User: The site on this target, an SRPBCC domain-containing protein from an Anaerolineales bacterium, features a tryptophan in a loop rich in proline and aspartate. How does my antibody Fv meet it?

Target: MRETMERRIRFQLDLKATPEEVWDAWLTAHTFFAPESKIDARPGGAYEMYFDLAAAPGSRGGEGLVFLALQRPHLISFTWNAPPHLADVRPQHTHITVRLEPLANGTRLHFCEDGFGQGGQWEQRIEYFRRAWGKVILPRLAYRFDKGPVDWAHPPDLDAYVDLVTEIRE

Starting design: VH: QVQLQESGPGLVKPSETLSLTCSISGVSDEFYDWSWIRQSPGKGLEWIGYIDDLMQSNYNPSLKSRLTISVDTSKNQFSLKITSVTAADTAVYYCASSGPRRRRGLAYWGQGTPVTVSS VL: EIVLTQSPATLSVSPGGRASLSCRASQSVDDYLSWYQQKPGQAPRLVIYGASNRATDISPRFSGSRSGTDFNLTISRMQSGDFAVYFCQQVYGFPWTFGQGTKLEIK

Structure prediction before any mutation:
Amino acid sequence: MRETMERRIRFQLDLKATPEEVWDAWLTAHTFFAPESKIDARPGGAYEMYFDLAAAPGSRGGEGLVFLALQRPHLISFTWNAPPHLADVRPQHTHITVRLEPLANGTRLHFCEDGFGQGGQWEQRIEYFRRAWGKVILPRLAYRFDKGPVDWAHPPDLDAYVDLVTEIRE
Amino acid sequence: QVQLQESGPGLVKPSETLSLTCSISGVSDEFYDWSWIRQSPGKGLEWIGYIDDLMQSNYNPSLKSRLTISVDTSKNQFSLKITSVTAADTAVYYCASSGPRRRRGLAYWGQGTPVTVSS
Amino acid sequence: EIVLTQSPATLSVSPGGRASLSCRASQSVDDYLSWYQQKPGQAPRLVIYGASNRATDISPRFSGSRSGTDFNLTISRMQSGDFAVYFCQQVYGFPWTFGQGTKLEIK
């Protein structure tokens, strides 16, 4: 019997914005998350992110995904998928929980992705998104609150924001 | 150290598809962008487009309608396709990357591969 | 589209001399301008990034500077390996663009 160790991707990020402002940013995803998106803000509603706009539908990024919970201003939870080139594991969704803790002058964001499988392409899948969340997307959220919404014609320099994102290792 | 190497046919017929592959080695645990650049005889360098490890792409508008760039991190490769080529697409094609520091210039280049569009 | 205009097109300098190459951007690119050296039959090689920072293993004889939208590359005490074509590039806004090049040749 294989020992079960649940693998999670966990990050922490402090933002100089209220929990309401941070919560609302996840619904205005084009400001930091992806150039285009489809968002229907209710449990079971669409939460899709399109990174590769030149690709055919179904191969553009986070697709076929839904909200699981919406508890403003404390919690957003949604499903997530592998990138298109990891086709064996792409149909098997993970789940993400973003929890927002109020601070005296800001918000502490707790990010967790869970539900990873074992073997096959799962190793590439988890490492891909550990880098994607920690080095690009969460730093870009920090940029958004420091400099304003991303202008995708003038992509942000994220060097100043990468160190604001702390990976939580077990 | 990141190393890039282009491969593909050196001769393509007009109206057909130019297809190139860039092999990648020596990458670290960071997120990289991957660009294609071309240089025609007697003309300067032209940035064709890029795709990053998050699959986010951006294409030169002059080529956008004919252009596909893709990446496969499981094969450590990224590719270029340009459809409906003409003599104007004759150039040396380079793959390149700025590494994890996107706005700090293209630190890594392939050796370049000449492509001729001719009947 | 941001246009980068390099001058002069050709610059002749004696070995041991000093070269100054100009790149003018058609609009602000902040400090997101790079310089590349290209020798015949070779790929471009990054020399300067961020207007003034030397790339890895680049001699201190190379320096870059910015004044508004005007950028300069200066090479002091020219050596035989410095004679090449030089290109500037902006990575501020899409599409990324290059200047047309300055050929630096032996006088």

Expert: That tryptophan, target W152, lies against VH Q56. VL CDR3 follows the same loop, the arginines of VH CDR3 approach its acidic end, and VH CDR1 rests on a helix bearing target R131 and K135. Every structure and every change in binding here comes from computation, not measurement. Numbering is sequential along each chain, and antibody residues are marked VH or VL.

User: What happens with VH E30D, VH Q56D and VL F94W together?

Expert: Predicted binding is about the same, so the starting design stays. The shorter VH D30 trades a salt bridge with target K135 for simple contact and a backbone hydrogen bond to R131. VH D56 leaves target P35 and W152, and VL W94 loses a backbone hydrogen bond with target A153. New contacts, including a salt bridge from VH R101 to target D163, may offset these losses.

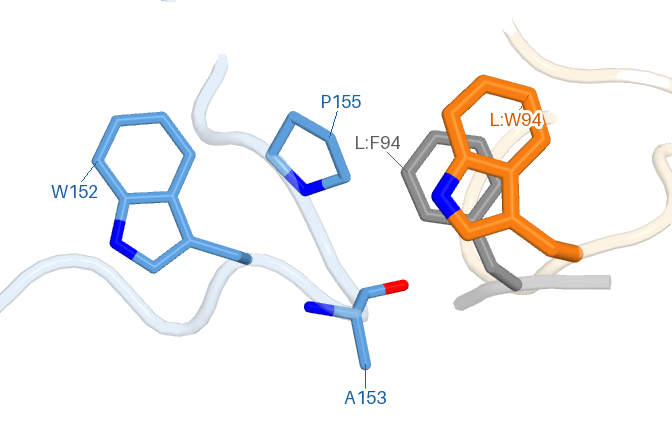
VL F94W beside target W152, A153 and P155, with the old side chain gray, the new one orange and target residues blue. In every panel, a dashed line is a polar contact in that particular model; the description keeps to bonds found in a majority of the models.

User: What about VH F31D alone?

Expert: This variant is predicted to bind far worse. The phenylalanine lies against target R131, A132 and V136 on the helix. The aspartate variant cannot be placed reliably, so its contacts are unknown, but putting a charge against that largely nonpolar patch is plausibly costly.

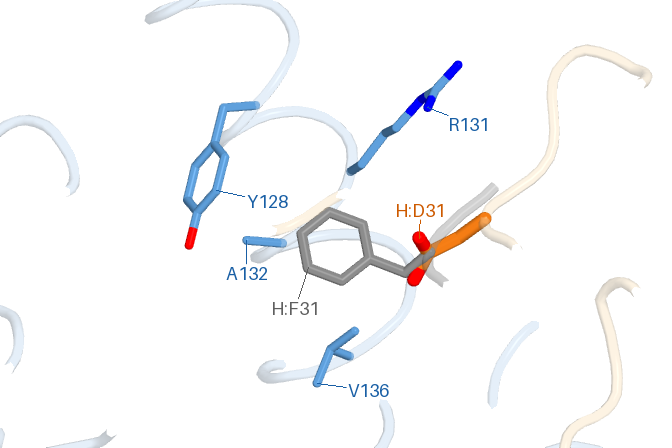
VH F31D with target Y128, R131, A132 and V136.

User: And VL F94L?

Expert: It is predicted to bind better and becomes the best design so far. Leucine keeps the main-chain hydrogen bond with target A153 and still sits against A153 and P155. Nearby, VL W96 now reaches target P155, so the smaller side chain may let its neighbour settle closer.

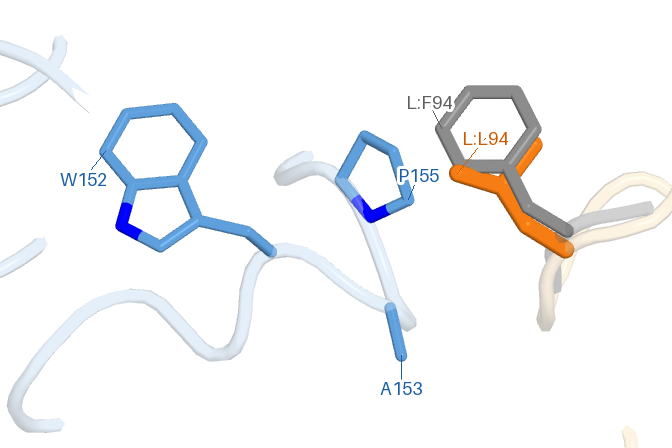
VL F94L next to target W152, A153 and P155.

User: Building on that, how does VH Q56M fare?

Expert: Modelled binding hardly changes, and glutamine is retained. Both side chains touch target P35, F51 and W152. They are similar in length, which suggests that fitting against these rings matters more here than having an amide.

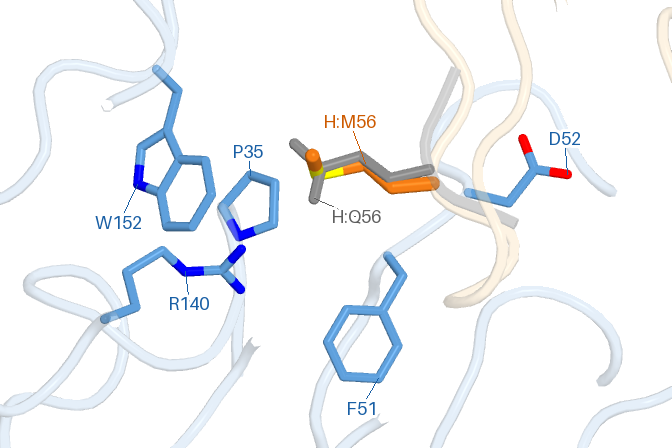
VH Q56M among target P35, F51 and W152.

User: What does VH L54Q do?

Expert: The variant is predicted to bind worse and is set aside. This CDR2 leucine nestles against target F51, V136 and I137. Glutamine still reaches F51 and I137 but loses V136. Its amide probably gives up water without finding a hydrogen-bond partner among those hydrophobic side chains.

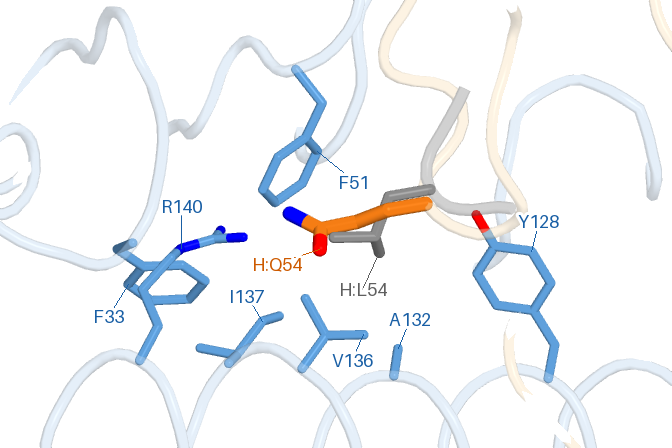
VH L54Q facing target F51, V136 and I137.

User: How about VL G93R?

Expert: With this substitution the design is predicted to bind better, and it is carried forward alongside VL L94. Glycine only grazes target A153 and H154, whereas arginine lies against A153 and forms a salt bridge with D151. VL Y92 also gains a backbone hydrogen bond to target H154. These gains seem to outweigh the contacts lost between VH F31 and target R131 and between VL Y32 and target D157.

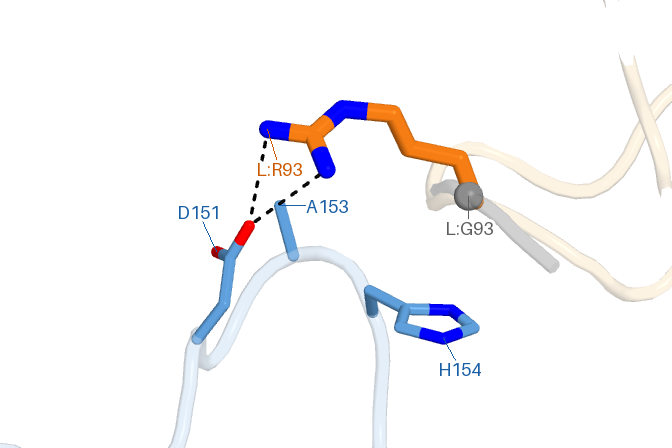
VL G93R with target D151, A153 and H154.

User: What is the effect of VH D29Q?

Expert: Binding is predicted to be worse, so aspartate stays. Either residue only skims target R131, so direct contacts explain little. Removing a negative charge near that arginine may matter, as may the loss of a main-chain hydrogen bond elsewhere, between VH M55 and target D52.

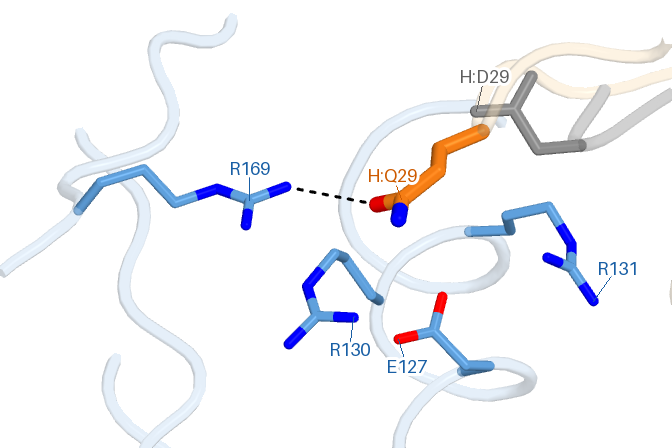
VH D29Q near target E127, R130 and R131.

User: Suppose VH D53E, VH M55G and VL L94F come together?

Expert: The combination is predicted to bind better, and all three substitutions join VL R93 in the best design so far. VH E53 keeps the aspartate's backbone hydrogen bond to target Y128 and salt bridge with R131. VH G55 gives up methionine's contact with target H85 and its main-chain bond to D52. VL F94 holds the same partners as leucine, while VL W96 slips off target P155 and VH E30 settles against target K135.

The contacts offer no clear reason for the gain, and no single substitution can take the credit. In particular, this does not show that phenylalanine beats leucine at VL 94.

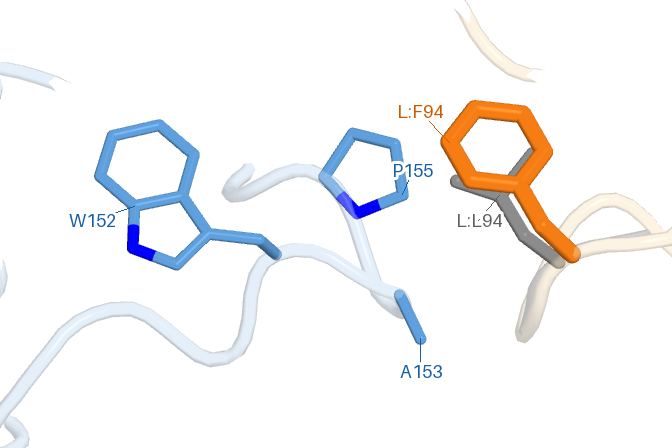
VL L94F alongside target W152, A153 and P155.

User: What about VH F31V, VH Q56H and VH S57H?

Expert: This set is predicted to bind far worse and is dropped. Yet VH V31 keeps target V136 and adds R131, VH H56 still meets target P35 and W152, and VH H57 preserves the hydrogen bond to target D52. The contacts leave the decline unexplained. Valine may fill the space poorly, or a histidine may fit awkwardly, but their effects cannot be separated.

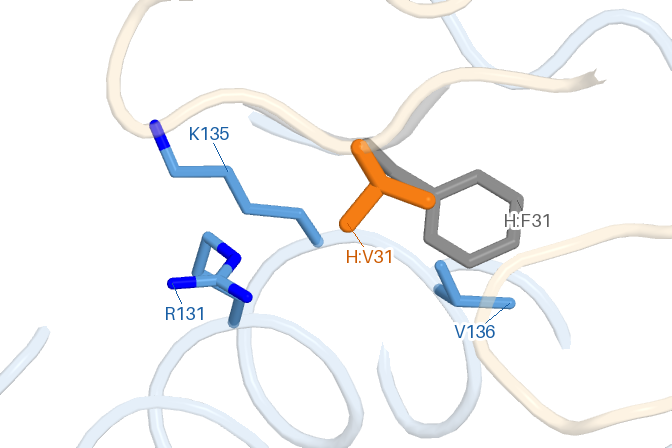
VH F31V by target R131, K135 and V136.

User: And VH F31M on its own?

Expert: It is predicted to bind about as well, and phenylalanine remains. In the best design so far the ring touches target V136, while methionine reaches R131 and A132 too. A long, flexible hydrophobic side chain can apparently stand in for the aromatic one, though touching more residues brings no clear advantage.

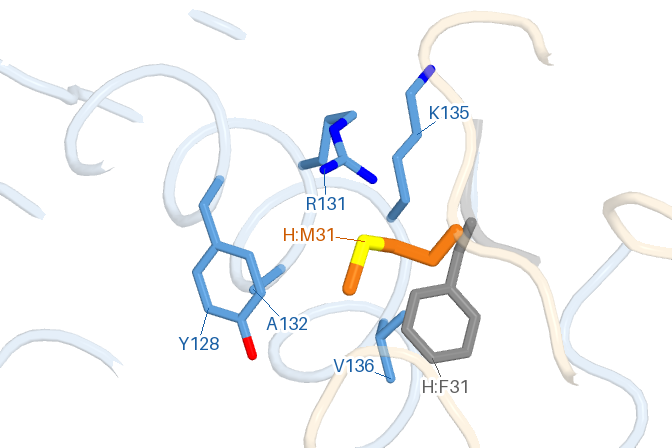
VH F31M with target R131, A132 and V136.

User: How does VH R103F turn out?

Expert: The prediction is for worse binding, so arginine is kept. Phenylalanine exchanges a salt bridge with target D159 for contact with P155. VH R104 picks up a bridge to that aspartate, but packing is lost between VH R101 and target D159 and between VH E30 and target K135. A positive side chain seems to suit this acidic stretch better than a nonpolar ring.

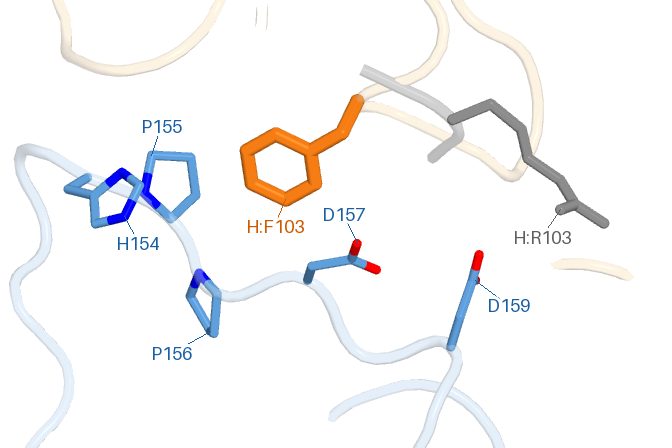
VH R103F along target P155, D157 and D159.

User: What if VH E30D, VH S57L and VH R102Y are combined?

Expert: That variant is predicted to bind far worse, and none of its substitutions is kept. VH D30 retains the salt bridge with target K135 but loses its packing there and the backbone hydrogen bond to R131. VH L57 has no hydroxyl to bond with target D52. VH Y102 abandons arginine's hydrogen bonds to the backbone of target P155 and P156. Any of these losses could contribute, and a new hydrogen bond from VL Y32 to target D157 apparently cannot compensate.

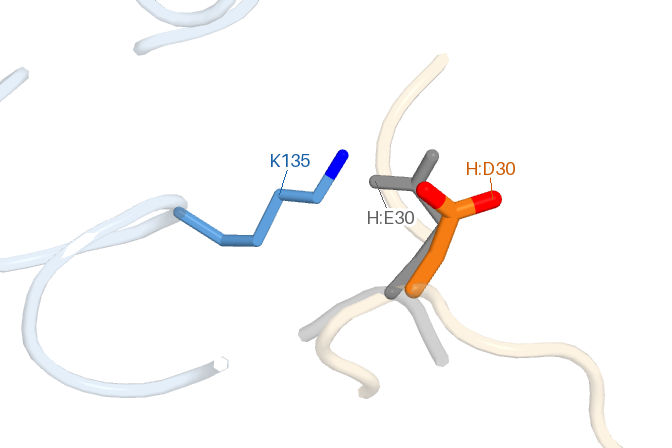
VH E30D opposite target K135.

User: What does VL W96Y do?

Expert: Expected binding is essentially unchanged, so tryptophan stays. Both rings sit at the fringe, scarcely reaching target P155. Elsewhere, VH R101 loses contact with target V162 and its salt bridge with D163, but also moves away from the like charge of K135, so those effects may cancel.

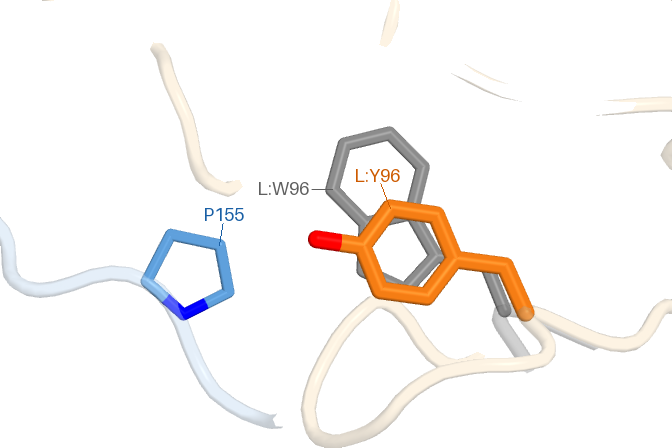
VL W96Y near target P155.

User: How about VH F31L?

Expert: Leucine here gives a design predicted to bind far worse, and it is not adopted. It touches target V136 just as phenylalanine does, but neighbouring VH E30 loses its backbone hydrogen bond to target R131 and its packing against K135. Since methionine is tolerated, hydrophobicity alone seems insufficient. Leucine's branched shape may disturb how CDR1 sits on the helix.

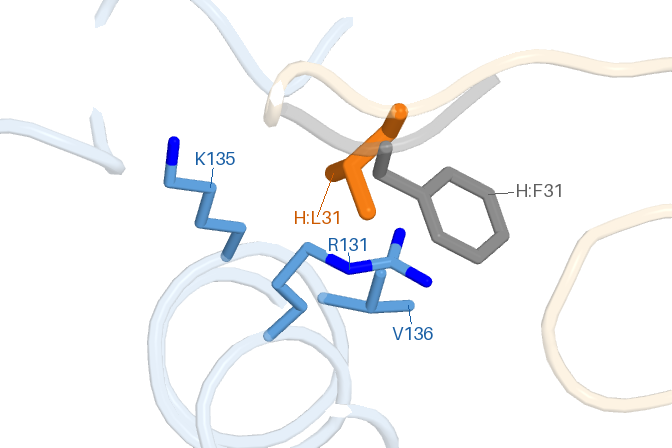
VH F31L beside target R131, K135 and V136.

User: And VH E30D with VH F31L and VL F94L?

Expert: Together they give far worse predicted binding, leaving the best design so far in place. VH D30 keeps only its salt bridge with target K135, and VH L31 touches target R131 instead of V136. VH R101 also loses its bridge to target D163. VL L94 preserves its contacts, and VL W96 regains target P155. VH F31L is the likeliest cause, given its effect alone, although the others may contribute.

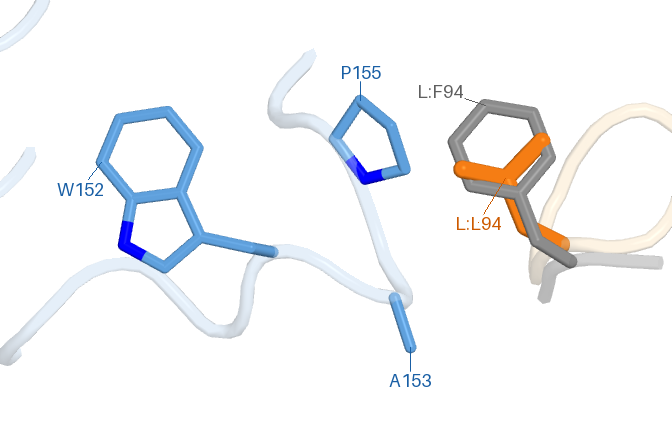
VL F94L with target W152, A153 and P155.

User: Which design comes out best overall?

Expert: The one carrying VH D53E, VH M55G and VL G93R, with VL 94 back at its starting phenylalanine. It is predicted to bind far better than the start, and its interface is modelled with confidence.

Final design: VH: QVQLQESGPGLVKPSETLSLTCSISGVSDEFYDWSWIRQSPGKGLEWIGYIDELGQSNYNPSLKSRLTISVDTSKNQFSLKITSVTAADTAVYYCASSGPRRRRGLAYWGQGTPVTVSS VL: EIVLTQSPATLSVSPGGRASLSCRASQSVDDYLSWYQQKPGQAPRLVIYGASNRATDISPRFSGSRSGTDFNLTISRMQSGDFAVYFCQQVYRFPWTFGQGTKLEIK

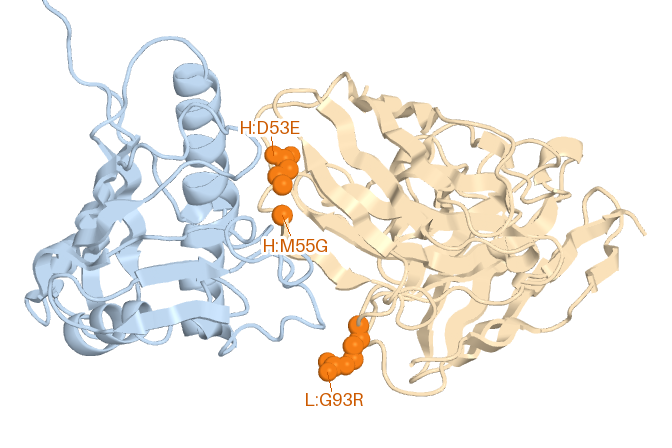
The whole final complex, with the target pale blue, the binder pale orange and side chains that differ from the start as orange spheres.

User: So what does this target want from a binder?

Expert: The predictions favor well-fitted hydrophobic side chains surrounded by complementary charges. At VH 31, against target V136, that means phenylalanine or methionine, and at VH 54, against target F51 and I137, leucine. Glutamine or methionine serves at VH 56 beside target W152. Along target A153 and P155, VL 94 accepts leucine or phenylalanine, with leucine ahead in the only direct comparison.

Near target R131 and K135 they favor acidic residues, as at VH 29, 30 and 53. The acidic loop suits arginines, with VL R93 facing target D151 and VH R103 facing target D159. The hydrogen bonds of VH E30, VH S57 and VH R102 look worth preserving, though that evidence comes from combined substitutions.

The changes they disfavor are aspartate or leucine at VH 31, a polar amide at VH 54, and removing the charge at VH 29 or VH 103.